# Shaping a minibinder against a Sphingomonadaceae ferredoxin

The starting design is a 93-residue minibinder that lays its helices 1 and 4 against a mostly helical face of a Sphingomonadaceae ferredoxin. The structures and all effects on binding come from prediction, so treat them as informed guesses rather than measurements.

Target: MAAHRQCVETATYAIGQDRSAESAKRIAILLDCAELCQVTANSMLRKSSQHALLCEACARLCENCAEACLSKDSDAVMRNCATICRDCARACRDMASMRM

Starting binder: SNMGRAESLIKQIRKVIKTGKEKDLIKVMNEFEKLLKEMGQKTLLSKLETLKKQFKAAMAAAPPSDKKMVTSDYAVEVARLIAKNALYLMLNN

Predicted starting complex, target first:
């Protein structure tokens, strides 16, 4: 859940910084990541048979989100978001391989 | 402008996430609701109305020591909807 909150907060930060099309793409990735993290967490709470599929997708999206945060002259806010997203991606891959 | 109003809401909700002040969250939700109605954004408006009901129920059930945390958690969810609306405005001018 840390990644969900971090992605939302970073998206709100980015909106205040830059209205460019490039920034809009980054914000969209952040919001996609925030939503998938929440969906994945909910699936795990239900002990869904589909949790591994969702965890794998979440891991990939968190990696893409981390790359988006670092794609240019990233600042400390963006670098922190990238770190949290990469940690989340690793956790998601571990959870995808778990037997539930 | 709609984008100016969205940016103002972003600044306000970021502050509410940090402070967890119930009255400030209610103020932001009401201002966002007004913007969404003026824009005709029915889907986001429906989601916001659901969040308002859930927030009221969660606050009624929460002990006083949890109320800042509950408010901050719901502020994150409201911020997500505000950001989705702002992204729509950025993409559609």
């Amino acid at each position: 859940m840390a990644a969900h909150r971090q992605c939302v907060e970073t998206a709100t930060y980015a909106i205040g910084q830059d209205r460019s099309a490039e920034s809009a793409k980054r914000i969209a990735i952040l919001l996609d990541c925030a939503e998938l993290c929440q969906v994945t967490a909910n699936s795990m709470l239900r002990k869904s048979s589909q949790h591994a599929l969702l965890c794998e997708a979440c891991a990939r999206l968190c990696e893409n989100c981390a790359e988006a945060c670092l794609s240019k002259d990233s600042d400390a806010v963006m670098r922190n978001c990238a770190t949290i997203c990469r940690d989340c991606a690793r956790a998601c891959r571990d959870m995808a391989s778990m037997r539930m | 402008s709609n984008m100016g109003r969205a940016e103002s809401l972003i600044k306000q909700i970021r502050k509410v996430i940090k402070t967890g002040k119930e009255k400030d969250l209610i103020k932001v939700m009401n201002e966002f609701e007004k913007l969404l109605k003026e824009m005709g954004q029915k889907t986001l408006l429906s989601k916001l109305e659901t969040l308002k009901k859930q927030f009221k129920a969660a606050m009624a059930a929460a002990p006083p020591s949890d109320k800042k945390m509950v408010t901050s958690d719901y502020a994150v969810e409201v911020a997500r909807l505000i950001a989705k609306n702002a992204l729509y405005l950025m993409l559609n001018n």

On binder helix 1, Ile10 rests against target Thr12 and Ile15, and Ile17 against target Glu9. Helix 4 runs from a polar end, where binder Ser72 and Asp73 engage target Arg5, to a hydrophobic end, where binder Leu87 and Met90 cover target Ala24 and Ile27. Each mutant is built on the running best and compared with it.

## The face around target Val8 and Thr12

A79L enlarges a binder helix 4 alanine that only grazes target Val8 and Thr12. Predicted binding is greatly reduced. The model cannot place the mutant with confidence, so crowding at a close-fitting spot is only a guess.

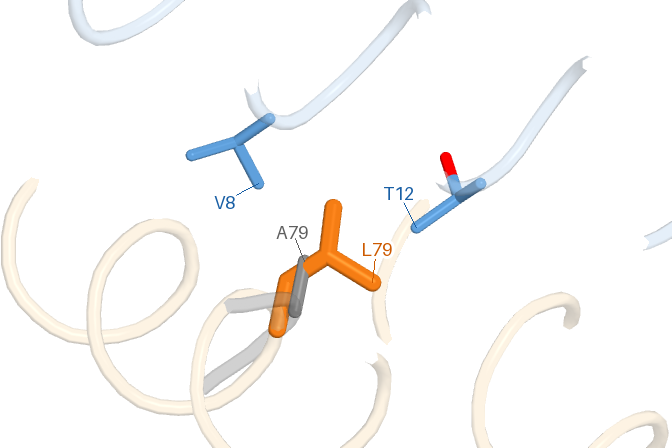
A79L beside target Val8 and Thr12, with the old side chain in gray, the new one in orange and target residues in blue. Throughout, dashed lines are the polar contacts of just the one model drawn; the text counts only contacts that most of the models share.

R14Y replaces a binder helix 1 arginine lying across target Thr12 and Tyr13. This is predicted to be very harmful. The tyrosine touches target Glu9 and Tyr13 instead, binder Lys18 gains a salt bridge to Glu9, and binder Arg80 stops packing against target Glu35. A rigid ring may follow this surface less well than a flexible, positive arginine.

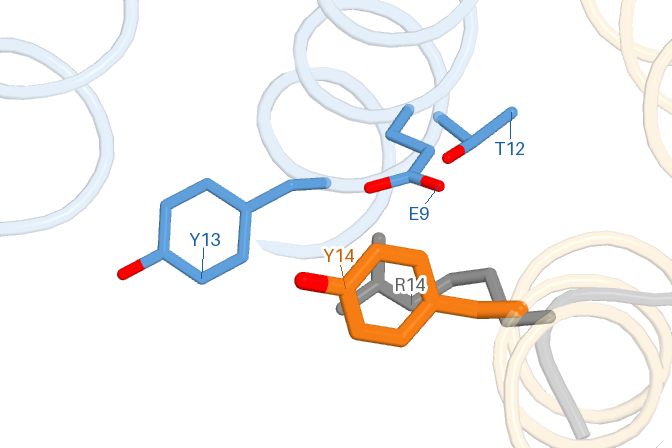
R14Y with target Glu9, Thr12 and Tyr13.

R14F/A83L changes the same arginine along with binder Ala83, which sits against target Leu31. Predicted binding falls steeply. No dependable bound arrangement emerges, and either substitution could be responsible.

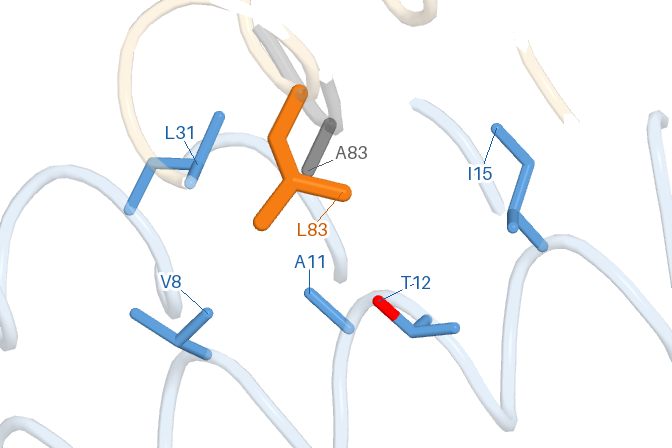
A83L among target Val8, Ala11, Thr12, Ile15 and Leu31.

V76E puts a charge on binder helix 4 where valine touches target Arg5 and Val8. The substitution is predicted to do considerable harm. Glutamate keeps those contacts but lies near target Glu9, and repulsion may outweigh any attraction to Arg5. The binder also loses Ile17's contact with Glu9 and the hydrogen bonds from Ser72 and Glu77 to target Arg5 and His4.

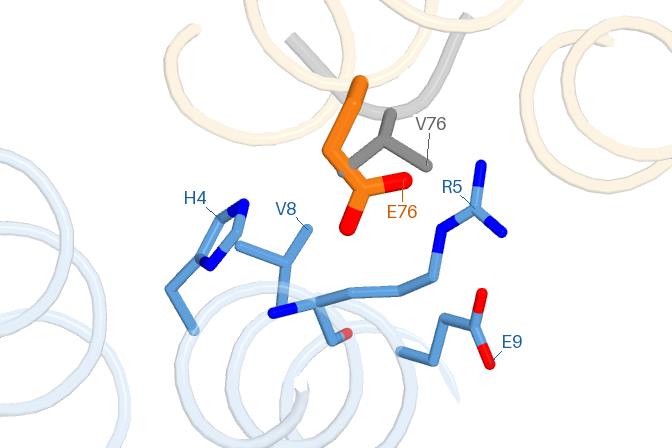
V76E with target His4, Arg5, Val8 and Glu9.

## The edges at target Arg19 and Glu35

E7F removes the binder helix 1 glutamate that forms a salt bridge with target Arg19. Predicted binding is essentially unchanged. Phenylalanine lies against target Ile15 and Arg19, so nonpolar contact can apparently stand in for the ion pair. The running best keeps its glutamate.

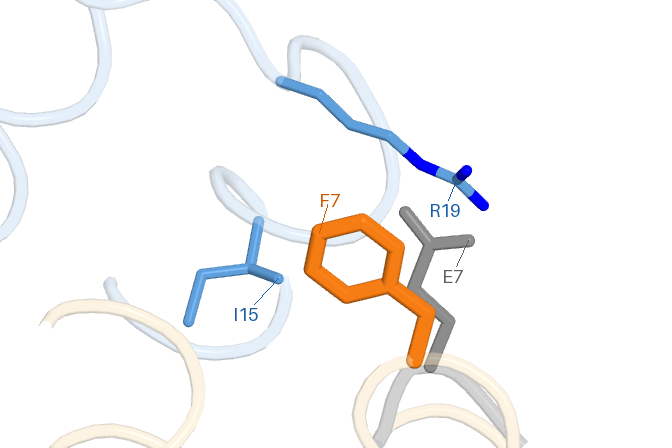
E7F next to target Ile15 and Arg19.

R80Q shortens a binder helix 4 arginine that touches target Val8 and forms a salt bridge with target Glu35. Predicted binding is improved, and this mutant becomes the running best. Glutamine retains the Val8 contact and lets go of Glu35, while binder Glu77 gains a hydrogen bond to target Gln38. Perhaps a shorter side chain fits more easily here, and exposed salt bridges often contribute little because water competes for both charges.

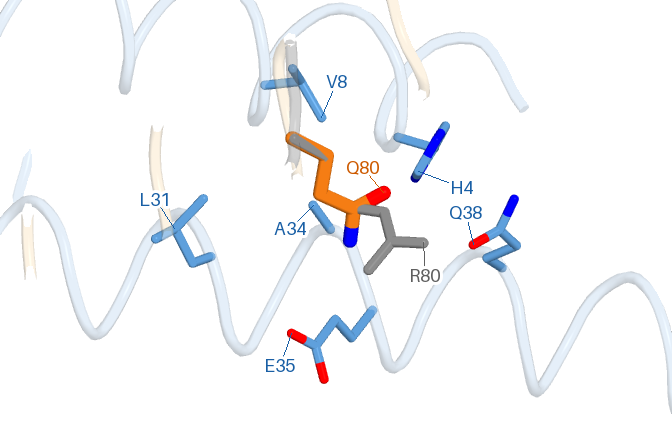
R80Q with target His4, Val8, Leu31, Ala34, Glu35 and Gln38.

## Helix 4 and the surrounding surface

P64D alters a binder helix 4 proline that has no lasting contact with the target. It is predicted to be harmless but is not kept. The aspartate finds no partner either.

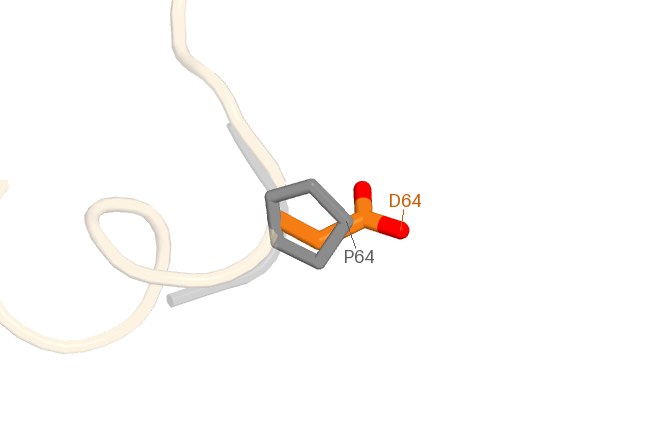
P64D, with no target residue near enough to draw.

A79L returns, now alongside Gln80, at the binder alanine that skims target Val8 and Thr12. Again, predicted binding is sharply reduced. This time the leucine is modelled against both residues and binder Arg14 gains hydrogen bonds to Thr12, but binder Ile17 leaves target Glu9. The extra bulk may shift how the helices sit, which would explain why added contacts bring no benefit.

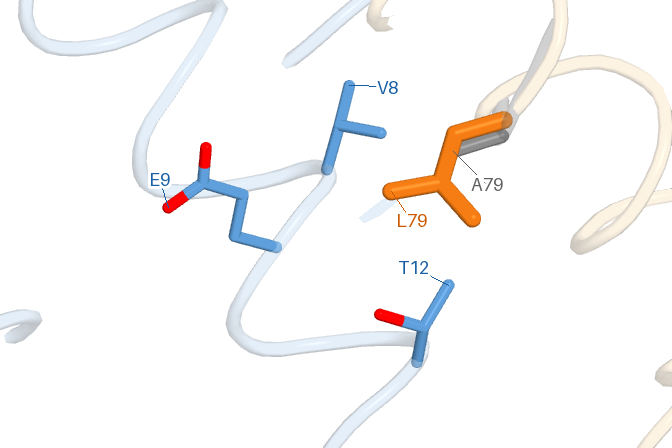
A79L with target Val8, Glu9 and Thr12.

Q54E/S65G changes binder residues on helices 3 and 4, neither in regular contact with the target. Predicted binding stays level, and the pair is left behind. Both replacements also stay clear of the interface.

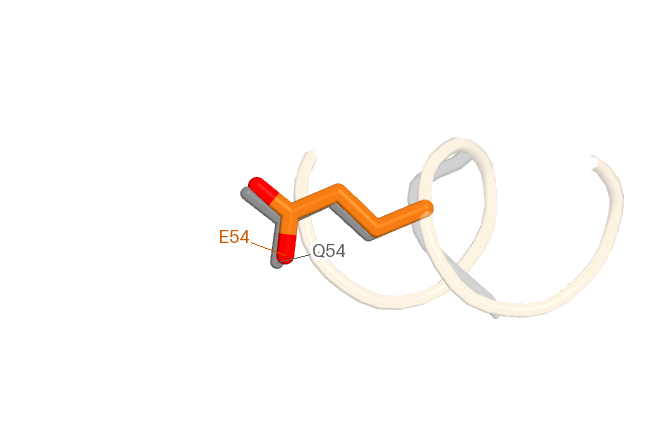
Q54E, with no target residue in drawing range.

K84E reverses the charge of the binder lysine paired with target Glu35. The reversal is predicted to be harmless, though it is not carried forward. Glutamate touches target Leu31 and sits near the like charge of Glu35, and binder Glu77 loses its bond to target Gln38. Neither that bond nor the salt bridge seems essential.

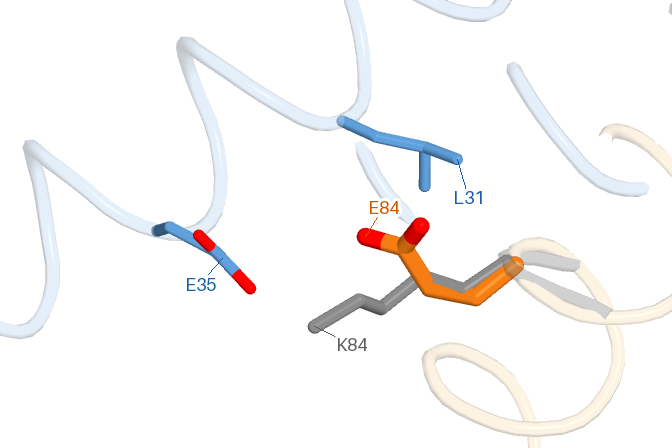
K84E beside target Leu31 and Glu35.

N30D changes a binder helix 2 asparagine with no consistent target partner. Predicted binding is about the same, and the running best stands. The aspartate likewise stays out of the interface.

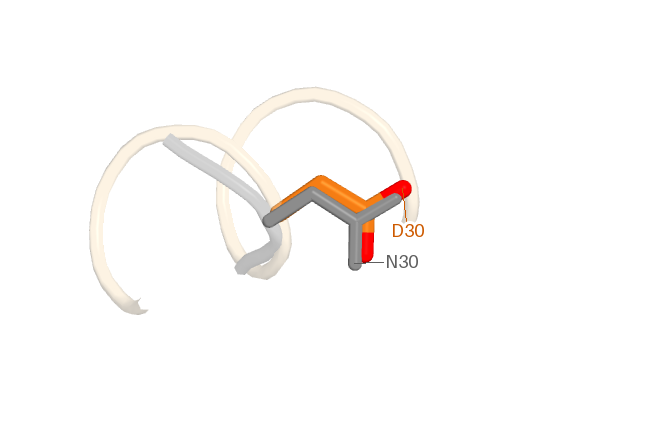
N30D, with no target residue close enough to show.

A83F/A86M enlarges binder helix 4 alanines that face target Leu31 and Ile15, respectively. Together they are predicted to be severely harmful. The model gives no reliable complex. Helices that meet through alanines may leave little spare room, but the blame cannot be divided between these substitutions.

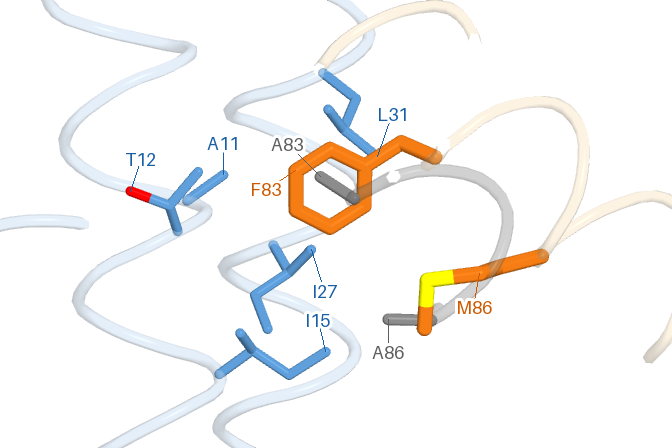
A83F/A86M among target Ala11, Thr12, Ile15, Ile27 and Leu31.

K34E/K84E combines a change at binder Lys34, off the interface on helix 2, with reversal of the lysine that pairs with target Glu35. Predicted binding hardly moves, and neither is kept. Binder Glu34 engages nothing, Glu84 again lies near target Glu35, and the bond from binder Glu77 to target Gln38 disappears. This supports the idea that charge matters little at this edge.

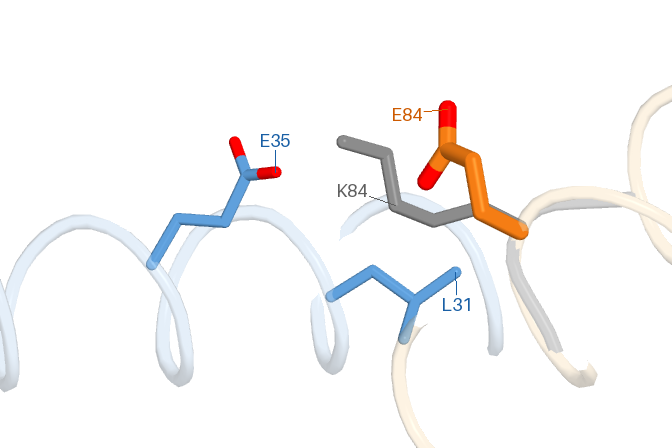
K84E with target Leu31 and Glu35.

## The target's first helix

V76K/E77L replaces the binder valine against target Arg5 and Val8 and the glutamate bonded to target His4 and Gln38. Predicted binding is much reduced. Lysine brings positive charge close to Arg5 and loses Val8, while leucine only brushes His4 and Gln38. Binder Gln80 picks up His4, but binder Ser72 and Asp73 release Arg5, and Ile17 leaves target Glu9. Leucine may share the blame, yet with V76E this suggests that a site between target Arg5 and Glu9 suits neither charge.

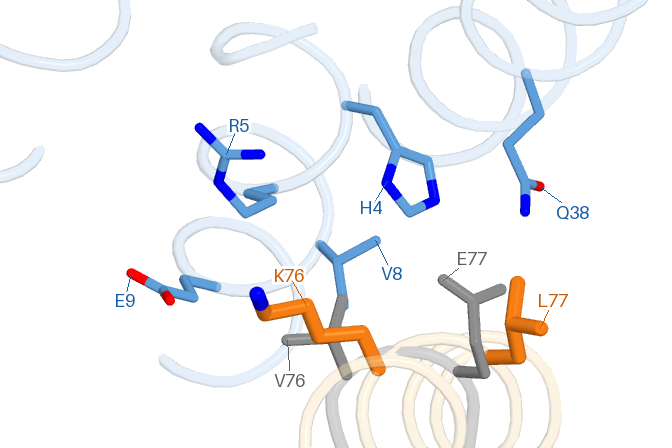
V76K/E77L with target His4, Arg5, Val8, Glu9 and Gln38.

R14Y/A79V changes the binder arginine over target Thr12 and Tyr13 and the alanine just reaching target Val8 and Thr12. The model predicts a large loss of binding. Tyrosine contacts target Glu9 and hydrogen-bonds to Thr12, valine remains in only marginal contact, and binder Ile17 loses Glu9. R14Y was already unfavorable alone, so this says little about valine.

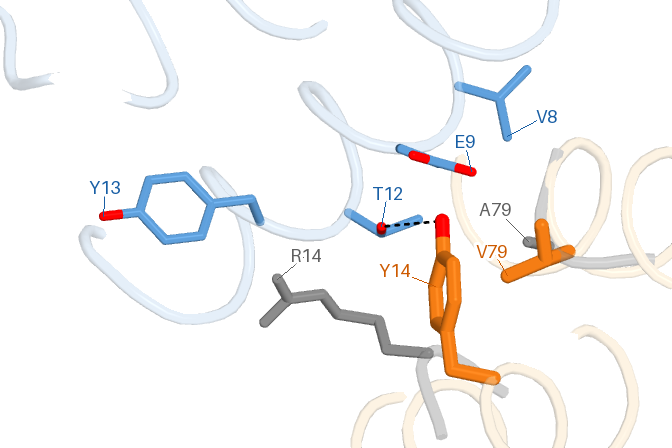
R14Y/A79V with target Val8, Glu9, Thr12 and Tyr13.

## The target's Arg19 loop and the Gln38 edge

E7L/A57K replaces the binder glutamate paired with target Arg19, plus a helix 3 alanine outside the interface. The combination is predicted to be helpful and becomes the running best. Leucine nestles against Arg19, whose long aliphatic stem can serve as a nonpolar surface. Binder Arg14 gains hydrogen bonds to target Thr12 and the Glu9 backbone, and binder Met90 reaches target Ile15, while binder Leu87 gives up a contact with target Leu31. Lys57 makes no steady contact, so leucine is the likelier cause, but neither is tested alone.

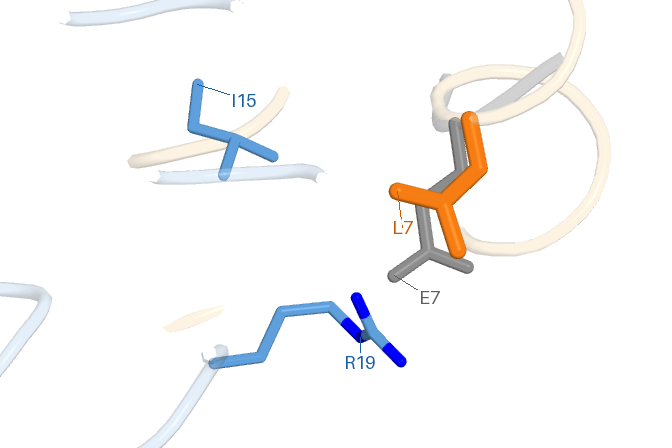
E7L beside target Ile15 and Arg19.

Q80D puts an acid in place of the binder glutamine touching target Val8. Predicted binding is unchanged, so glutamine stays. Aspartate keeps the Val8 contact, although binder Glu77 loses target Gln38. Since an acid does as well as an amide, the earlier gain plausibly came from removing arginine.

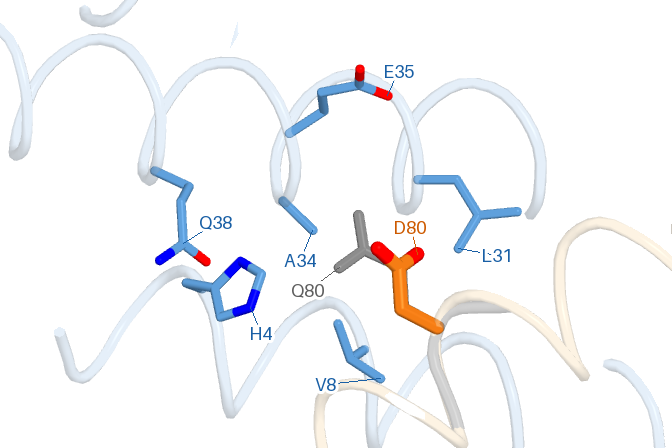
Q80D with target His4, Val8, Leu31, Ala34, Glu35 and Gln38.

A60G/Q80D repeats that swap at the Val8 contact and changes a binder helix 3 alanine that does not engage the target. The pair is predicted to be neutral and is not adopted. Glycine adds no contact, and aspartate again touches target Val8 while binder Glu77 releases target Gln38.

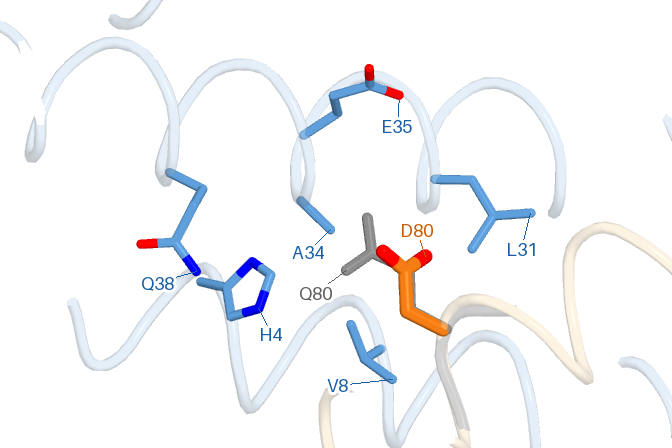
Q80D in the A60G/Q80D mutant, with target Val8, Glu35 and Gln38.

L7Y/E77Q replaces the binder leucine against target Arg19 and the glutamate bonded to target His4 and Gln38. Predicted binding is reduced. Tyrosine touches Arg19 and hydrogen-bonds to the backbone of target Gly16, while the new glutamine only skirts Gln38. Binder Gln80 gains target His4 and Leu87 regains target Leu31. However, binder Met3 loses Arg19, Arg14 loses the target's Glu9 backbone, and Met90 loses target Ile15. The ring may reseat helix 1, or the lost glutamate bonds may matter; this mutant cannot separate the two.

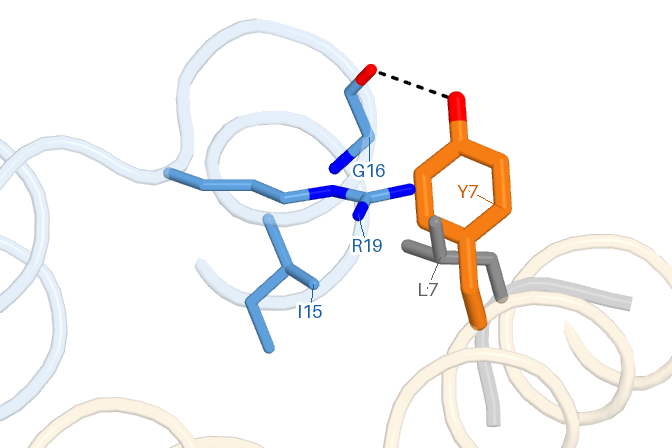
L7Y with target Ile15, Gly16 and Arg19.

## What this target wants

The best design overall carries E7L/A57K/R80Q. Its predicted binding is far better than that of the start, and its interface is modelled with confidence.

Final binder: SNMGRALSLIKQIRKVIKTGKEKDLIKVMNEFEKLLKEMGQKTLLSKLETLKKQFKKAMAAAPPSDKKMVTSDYAVEVAQLIAKNALYLMLNN

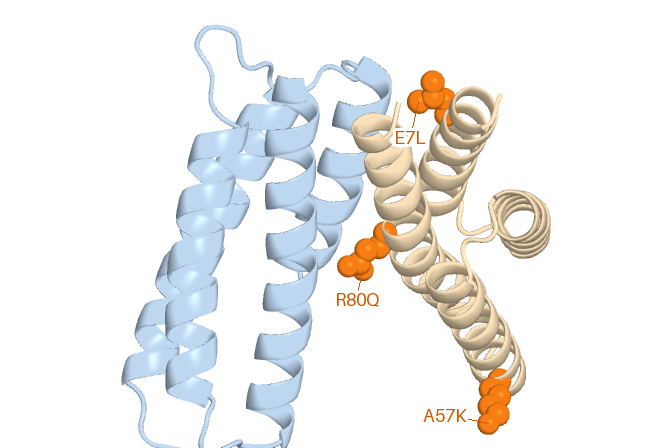
The whole final complex, with the target in pale blue, the binder in pale orange and side chains that differ from the start as orange spheres.

The predictions favor a close, largely nonpolar fit. Binder Ile10, Ile17, Leu87 and Met90, never varied here, cover target Glu9, Thr12, Ile15, Ala24 and Ile27. Between the helices, binder position 79 does better with alanine than leucine. Alanine also looks safest at 83 and 86, although these are enlarged only in combinations. Position 76 favors an uncharged side chain such as valine, and position 14 favors arginine over an aromatic ring.

At the edges, the predictions favor leucine at binder position 7 against target Arg19, with the caveat that it arrives with Lys57. Position 80 prefers something shorter than arginine, either glutamine or aspartate, and position 84 accepts either charge. Binder Ser72, Asp73 and Glu77 are sensible to keep for their bonds to target Arg5 and His4, though their value is never isolated.

The changes to avoid, according to the model, are added bulk where the helices meet, charge at position 76 and a ring at position 14. Salt bridges to target Arg19 and Glu35 appear dispensable, and substitutions made only outside the interface leave predicted binding about where it was.